Interviewer: The target is an HRDC domain-containing protein from Pseudomonadota, possibly just one domain of it: MLRAIAAAPPRRKSRLAPSSGGVHDDEDPLFLALRAWRRETATEKGVPAYVILHDVTLREIAARRPATLDELGEISGLGTKKLEAYGEAVLEVVAEG

The starting binder is this nanobody: EVQLVESGGGLVQPGGSLRLSCAASGFTVEDAFLSWVRQAPGKGLEWIGRILAEVPPRYNPSLKSLVTISRDNSKNTLYLQMNSLRAEDTATYYCARANPYFPPSSRSPLSGLAYWGQGTTVTVSS

The two are predicted to dock like this:
């Protein structure tokens, strides 16, 4: 859809009640794959998705595309517990994207 | 309960085409690492390819020109389209879902496949 020629916010990029333009990261196939992985992992554990990792963390992973646990560990939101629990799986998803 | 049910197998003539289906329940196909694998009579498992979310599917290089993986999220179903079939494509075809904690890798595309269907048999014969 042509986003409104009207300013910005309604470009598909900024339509939420308070529009932030944030949905555009959802179009990155790697980010979408990380969200899919998070959703499946959360379902397997019986917890809400944010308990696994937050969207902002997944966006950073998709942007930086870490290849090692050391690189992944540099990303905010991945402390030692989460790195131990999810780090290898996250790296395999990154390698797929 | 996670279930995968393959269908669409049968007898097909050489040069023919066939589309296999894998109906999934207990999880959302869009969210999972899903793979197609086949086993010819008397042979080991051969990985065909895999799909995850909106990432383009990955394929076994030796089969890439013959197969296409797709899915229909509204039907929670995975598909394998096979073209130009030959006698050596005779096999039982399985769909399989990875454990999200240990997804498959390019080195080990069959490892981590925790949930398997019962398979559907394709016979390519005159």
């Amino acid at each position: 859809m042509l986003r409104a020629i009207a300013a910005a916010p309604p470009r598909r990029k900024s339509r939420l009640a308070p529009s932030s333009g944030g949905v555009h990261d959802d179009e990155d196939p790697l980010f979408l794959a990380l969200r899919a992985w998070r959703r499946e992992t959360a379902t397997e554990k019986g917890v809400p998705a944010y308990v696994i990792l937050h969207d902002v963390t997944l966006r950073e992973i998709a942007a930086r595309r870490p290849a090692t646990l050391d690189e992944l560990g540099e990303i905010s939101g991945l402390g030692t517990k989460k790195l131990e629990a999810y780090g290898e799986a996250v790296l395999e998803v990154v390698a797929e994207g | 309960e996670v279930q995968l049910v393959e269908s669409g197998g049968g007898l097909v003539q050489p040069g023919g085409s066939l589309r296999l289906s894998c109906a999934a329940s207990g999880f959302t196909v869009e969210d999972a690492f899903l793979s197609w694998v086949r086993q010819a009579p008397g042979k080991g498992l051969e990985w065909i390819g895999r799909i995850l979310a909106e990432v383009p599917p990955r394929y076994n290089p030796s089969l890439k020109s013959l197969v296409t993986i797709s899915r229909d999220n509204s039907k929670n179903t995975l598909y394998l389209q096979m073209n130009s079939l030959r006698a050596e494509d005779t096999a039982t075809y399985y769909c399989a879902r990875a454990n999200p904690y240990f997804p498959p890798s390019s080195r080990s595309p069959l490892s981590g496949l925790a949930y398997w269907g019962q398979g559907t048999t394709v016979t390519v014969s005159s």

How does it sit?

Designer: Every structure here is computed, and every binding outcome is inferred from those models without any measurement. Numbering runs sequentially along each chain, not by an antibody scheme.

The nanobody covers a helical, glutamate-rich surface. In CDR1, Asp31 pairs with target Arg39. CDR2 lays nonpolar side chains over target Pro29, Ala33 and Val93, while binder Phe33, Arg50 and Arg58 gather around target Glu96. In CDR3, Arg97 pairs with target Glu40 and Glu44, and the Pro100 backbone hydrogen-bonds to target Trp37.

Interviewer: What does E54V do in CDR2?

Designer: It ranks worse than the start. Binder Glu54 rests against target Leu32, and with valine the complex cannot be placed reliably. A nonpolar neighbour apparently does not guarantee that a nonpolar replacement fits.

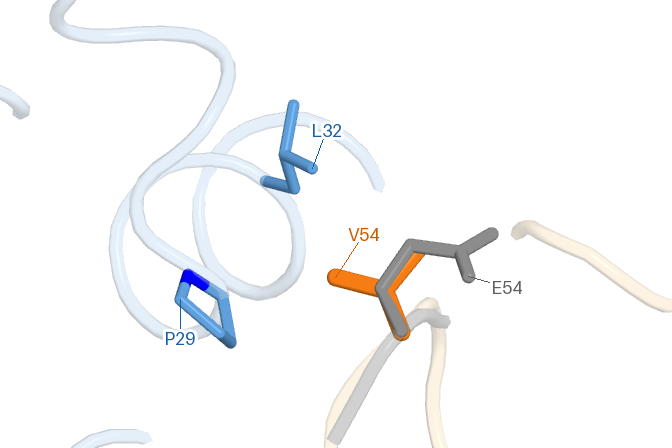
E54V is laid onto the earlier pose near target Pro29 and Leu32, with the old side chain gray, the new one orange and target residues blue. Dashes in these pictures mark polar contacts in a single prediction; the discussion ignores those that don't recur across predictions.

Interviewer: And Y101L, in CDR3?

Designer: Predicted affinity is far higher. Binder Tyr101 lies against target Thr41, Glu44 and Lys45, whereas leucine settles on target Tyr86. Binder Tyr115 also gains a hydrogen bond to target Glu44. The smaller aliphatic side chain may fit better beside the target's ring. This variant becomes the parent sequence, on which further edits are made.

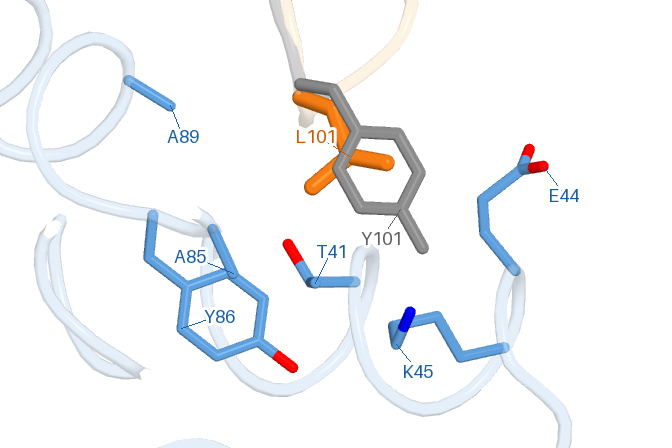
Y101L is shown with target Thr41, Glu44, Lys45 and Tyr86.

Interviewer: How does R50N fare in CDR2?

Designer: It is expected to be a much weaker binder. Binder Arg50 forms a salt bridge with target Glu96, which short, neutral asparagine cannot reproduce. That is the likely cost, though the variant has no dependable pose to inspect.

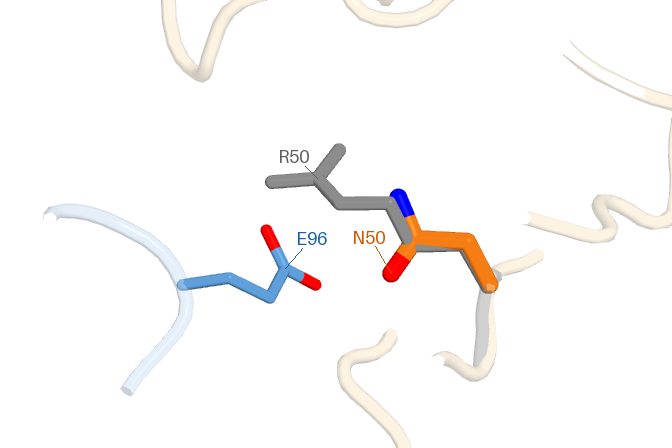
R50N is overlaid on the earlier pose beside target Glu96.

Interviewer: What about D31Y+A53W+V55Y, across CDR1 and CDR2?

Designer: The combination ranks far worse. Binder Tyr31 still touches target Ala36, Arg39 and Glu40, shedding aspartate's possible repulsion with Glu40 but also its salt bridge to Arg39. Binder Trp53 spreads beyond target Ala33 to Leu32 and Ala36. Binder Tyr55 trades target Pro29 for Ala33, and binder Leu52 leaves Ala33 for target Glu96. Lost charge pairing or crowding could be responsible, but this round cannot separate the edits.

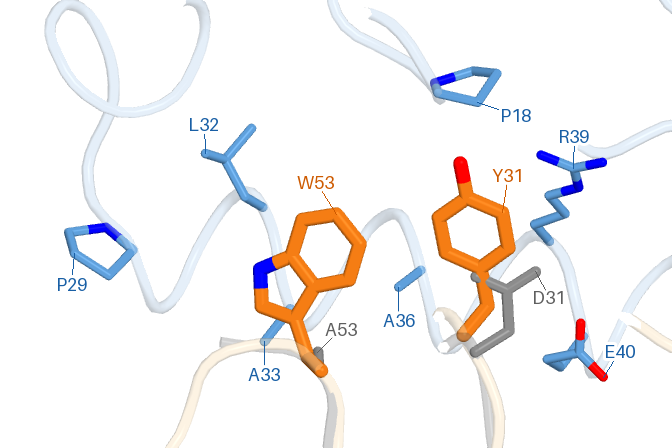
D31Y and A53W appear with target residues including Leu32, Ala33, Ala36, Arg39 and Glu40.

Interviewer: What happens with A32H in CDR1?

Designer: It is predicted to impair binding severely. Binder Ala32 only grazes target Glu40, and histidine leaves the docking uncertain. There may be no room for a ring, but the contacts do not settle it.

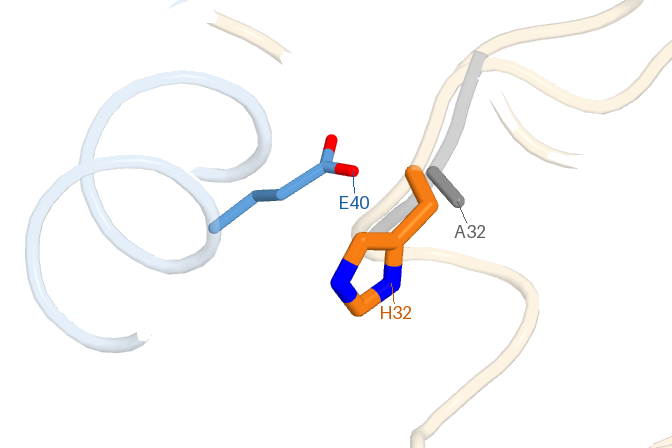
A32H is shown beside target Glu40.

Interviewer: And P103G in CDR3?

Designer: Predicted affinity is much lower. Binder Pro103 sits against target Ala89 and Glu92, while glycine keeps no consistent contact. Removing the ring probably costs both packing surface and loop stiffness.

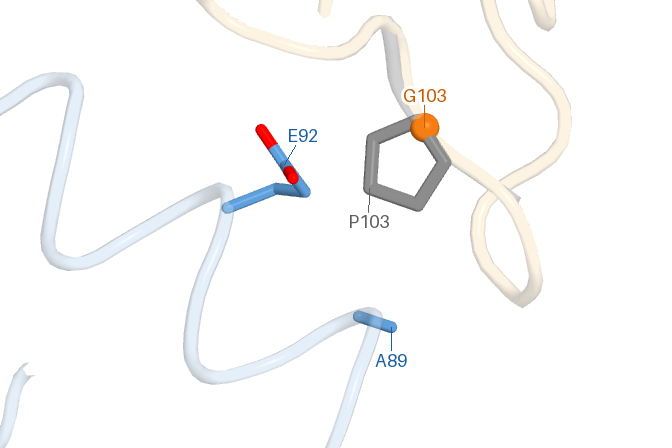
P103G appears with target Ala89 and Glu92.

Interviewer: How does P100F do in the same loop?

Designer: It underperforms heavily in silico. Besides its backbone bond to target Trp37, binder Pro100 nestles against target Glu40, Thr41 and Glu44. Phenylalanine yields no trustworthy pose, perhaps because it adds bulk while releasing proline's hold on the backbone.

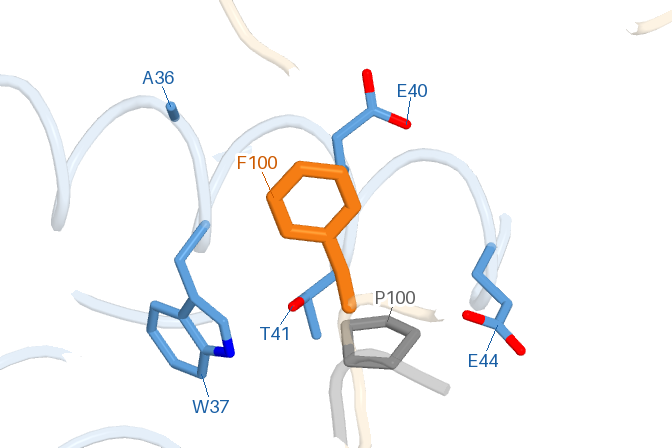
P100F is shown with target Ala36, Trp37, Glu40, Thr41 and Glu44.

Interviewer: What about a small residue there, P100A?

Designer: That also ranks far worse. Binder Ala100 keeps the bond to target Trp37 and the packing against Glu40 and Thr41, and its backbone now bonds to Glu44. However, the pose moves and binder Tyr115 loses its bond to target Glu44. Bulk cannot explain this, which suggests proline's shape matters.

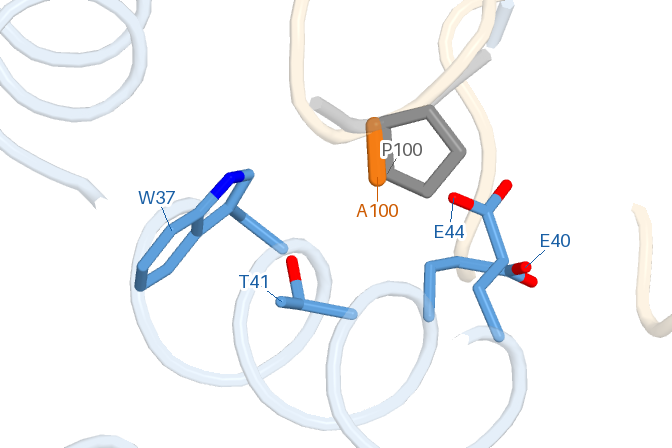
P100A appears near target Trp37, Glu40, Thr41 and Glu44, with the old binder laid onto the new pose.

Interviewer: What does F33Y do in CDR1?

Designer: It is predicted to impair binding greatly. Like phenylalanine, binder Tyr33 leans on target Glu96, and it adds a hydrogen bond there. Meanwhile, the bond from binder Tyr115 to target Glu44 disappears. That exchange does not readily explain so large a drop.

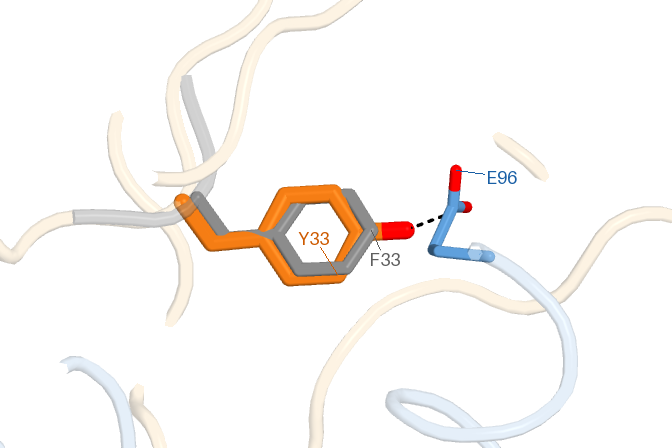
F33Y is shown next to target Glu96.

Interviewer: And P100I, back in CDR3?

Designer: It is expected to be a far weaker binder. Proline's fit against target Trp37, Glu40, Thr41 and Glu44 gives way to an unresolved pose. Aromatic, small and branched replacements all trail proline, so nonpolar character alone seems insufficient.

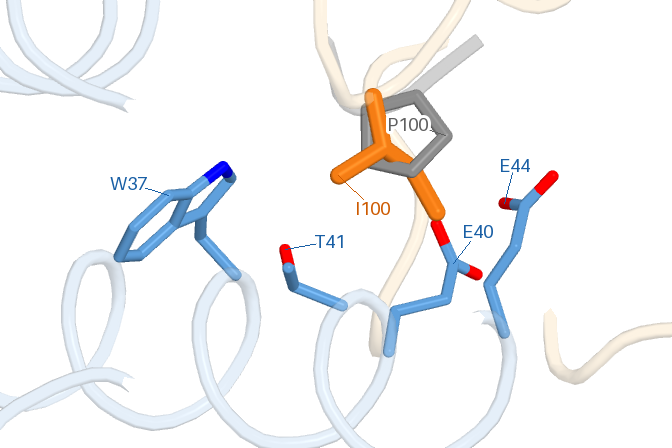
P100I appears with target Trp37, Glu40, Thr41 and Glu44.

Interviewer: How does V55L fare in CDR2?

Designer: It is predicted to improve binding. Binder Leu55 keeps valine's contacts with target Pro29, Glu96 and Gly97 and also reaches Ala33. The added nonpolar packing seems to outweigh a lost hydrogen bond from binder Arg58 to the backbone of target Ala95. The parent sequence now carries Y101L+V55L.

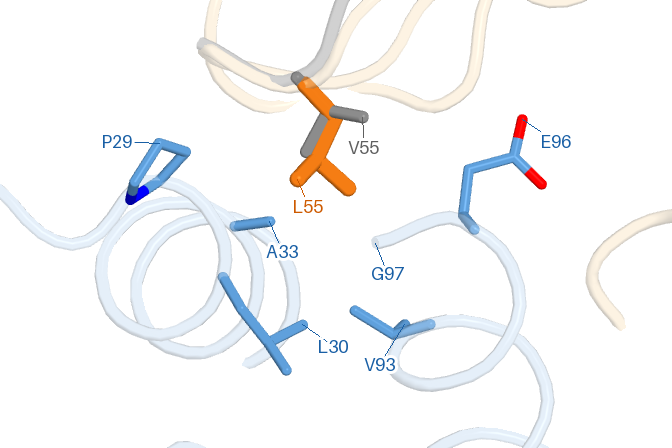
V55L is shown with target Pro29, Ala33, Glu96 and Gly97.

Interviewer: What about nearby L52A?

Designer: Predicted affinity is far lower. Binder Leu52 spans target Ala33 and Val93, whereas alanine merely brushes Glu96. Shortening it probably leaves a gap over that hydrophobic patch.

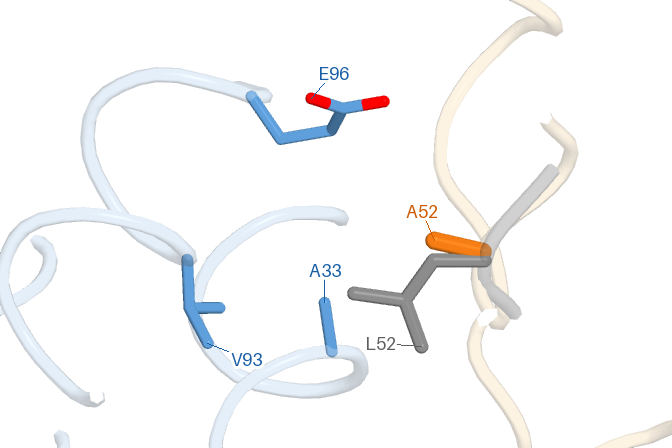
L52A appears with target Ala33, Val93 and Glu96.

Interviewer: And A53W by itself?

Designer: It ranks far worse. Binder Ala53 touches only target Ala33, while tryptophan adds Ala36, Trp37, Val93 and a hydrogen bond to Glu40. Binder Arg58 gains a salt bridge to target Glu96, but binder Asp31 loses touch with target Ala36 and Glu40. Despite its extra contacts, the large ring may disturb its neighbours' fit.

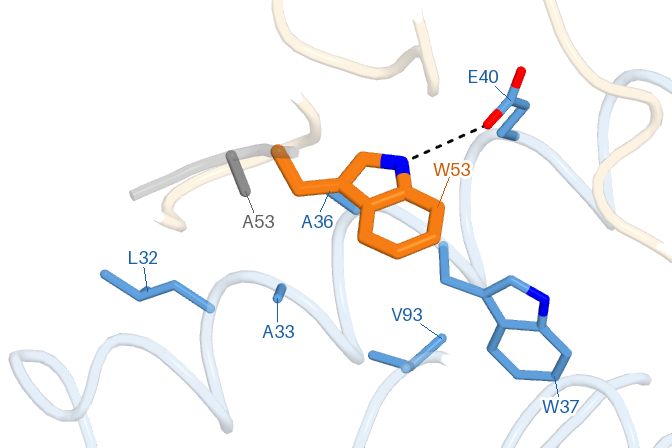
A53W is shown with target Ala33, Ala36, Trp37, Glu40 and Val93.

Interviewer: What does P100A do on the current parent sequence?

Designer: It underperforms in silico, though by less than before. Alanine again swaps packing against target Glu44 for a backbone bond. Binder Arg58 regains its bond to target Ala95, and binder Arg97 pairs with target Glu44. These polar gains apparently do not replace proline's rigidity.

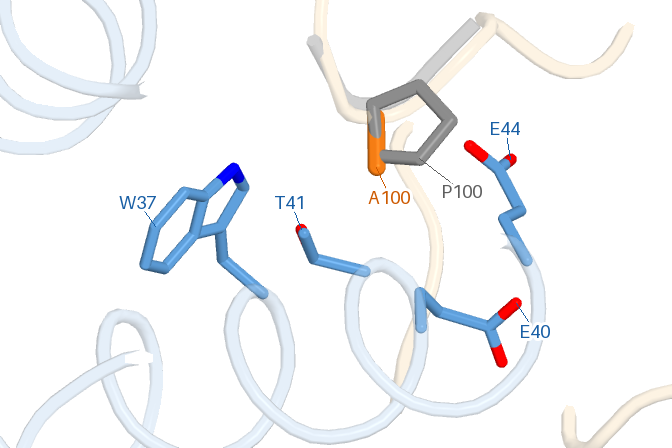
P100A appears beside target Trp37, Glu40, Thr41 and Glu44.

Interviewer: How about L101W, one position along?

Designer: It is expected to be a much weaker binder. Tryptophan keeps leucine's contact with target Tyr86 and extends to Thr41 and Lys45, while binder Arg97 gains a salt bridge to target Glu44. Both aromatics tried here reach Lys45 and trail leucine, suggesting the site suits a compact aliphatic group.

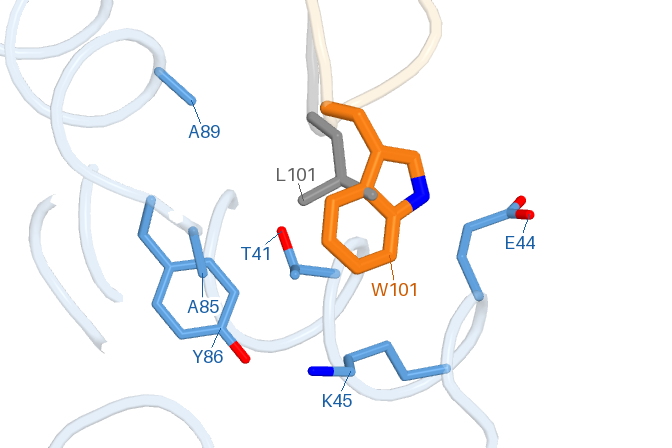
L101W is shown with target Thr41, Glu44, Lys45 and Tyr86.

Interviewer: And F33W+S105N+Y115H, across CDR1 and CDR3?

Designer: Together they outperform the parent sequence in silico and are kept. Binder Trp33 retains the packing against target Glu96, hydrogen-bonds to it, and extends over Glu92 and Val93. Binder Asn105 rests on target Glu92, which serine only skims. Binder His115 has no lasting contact, where tyrosine marginally meets target Glu44. Binder Asp31 also no longer holds its charge close to target Glu40. The broader indole is a plausible contributor, but no edit is isolated.

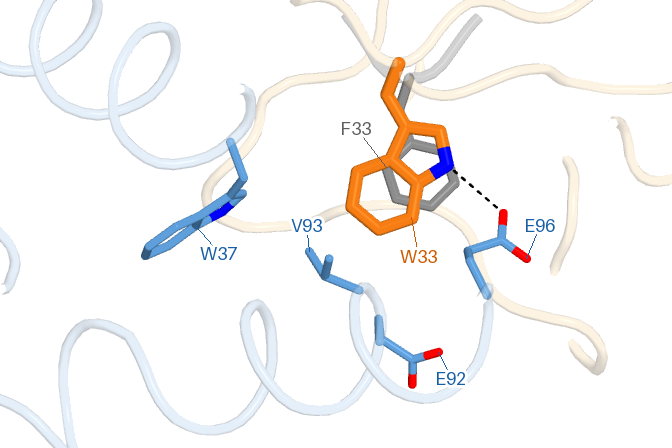
F33W appears with target Trp37, Glu92, Val93 and Glu96.

Interviewer: Which design ranks best overall?

Designer: The one carrying F33W+V55L+Y101L+S105N+Y115H, which ranks far better than the start and has a confidently predicted interface. Its sequence is: EVQLVESGGGLVQPGGSLRLSCAASGFTVEDAWLSWVRQAPGKGLEWIGRILAELPPRYNPSLKSLVTISRDNSKNTLYLQMNSLRAEDTATYYCARANPLFPPNSRSPLSGLAHWGQGTTVTVSS

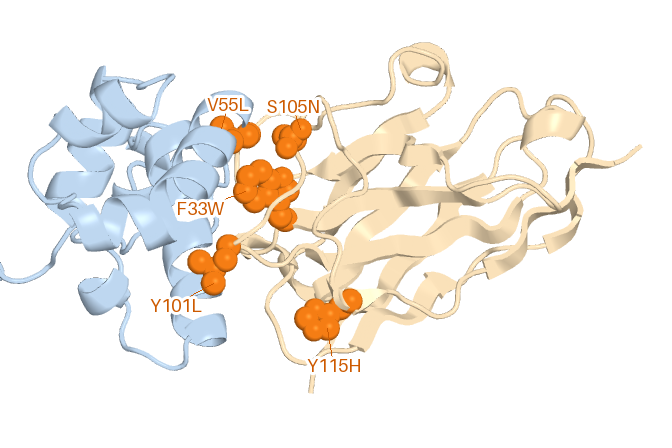
The whole final complex shows the target in pale blue and the binder in pale orange, with side chains that differ from the start as orange spheres.

Interviewer: What does this target want from a binder?

Designer: The predictions favor close nonpolar packing flanked by complementary charges. In CDR2, that means leucines at 52 and 55 over the patch formed by target Pro29, Ala33 and Val93, with a small Ala53 and Glu54 retained. Binder Arg50 and Arg58 meet target Glu96, binder Arg97 meets target Glu40, and binder Asp31 meets target Arg39.

In CDR3, they favor prolines at 100 and 103, and leucine at 101 against target Tyr86. Binder Trp33 is supported only in company with Asn105 and His115.

They disfavor rings at binder positions 32, 53 and 101, tyrosine at 33, shortening Arg50 or Leu52, and replacing either proline. Extra contacts alone do not reliably raise predicted affinity, so each added side chain should be judged by how well its neighbours still fit.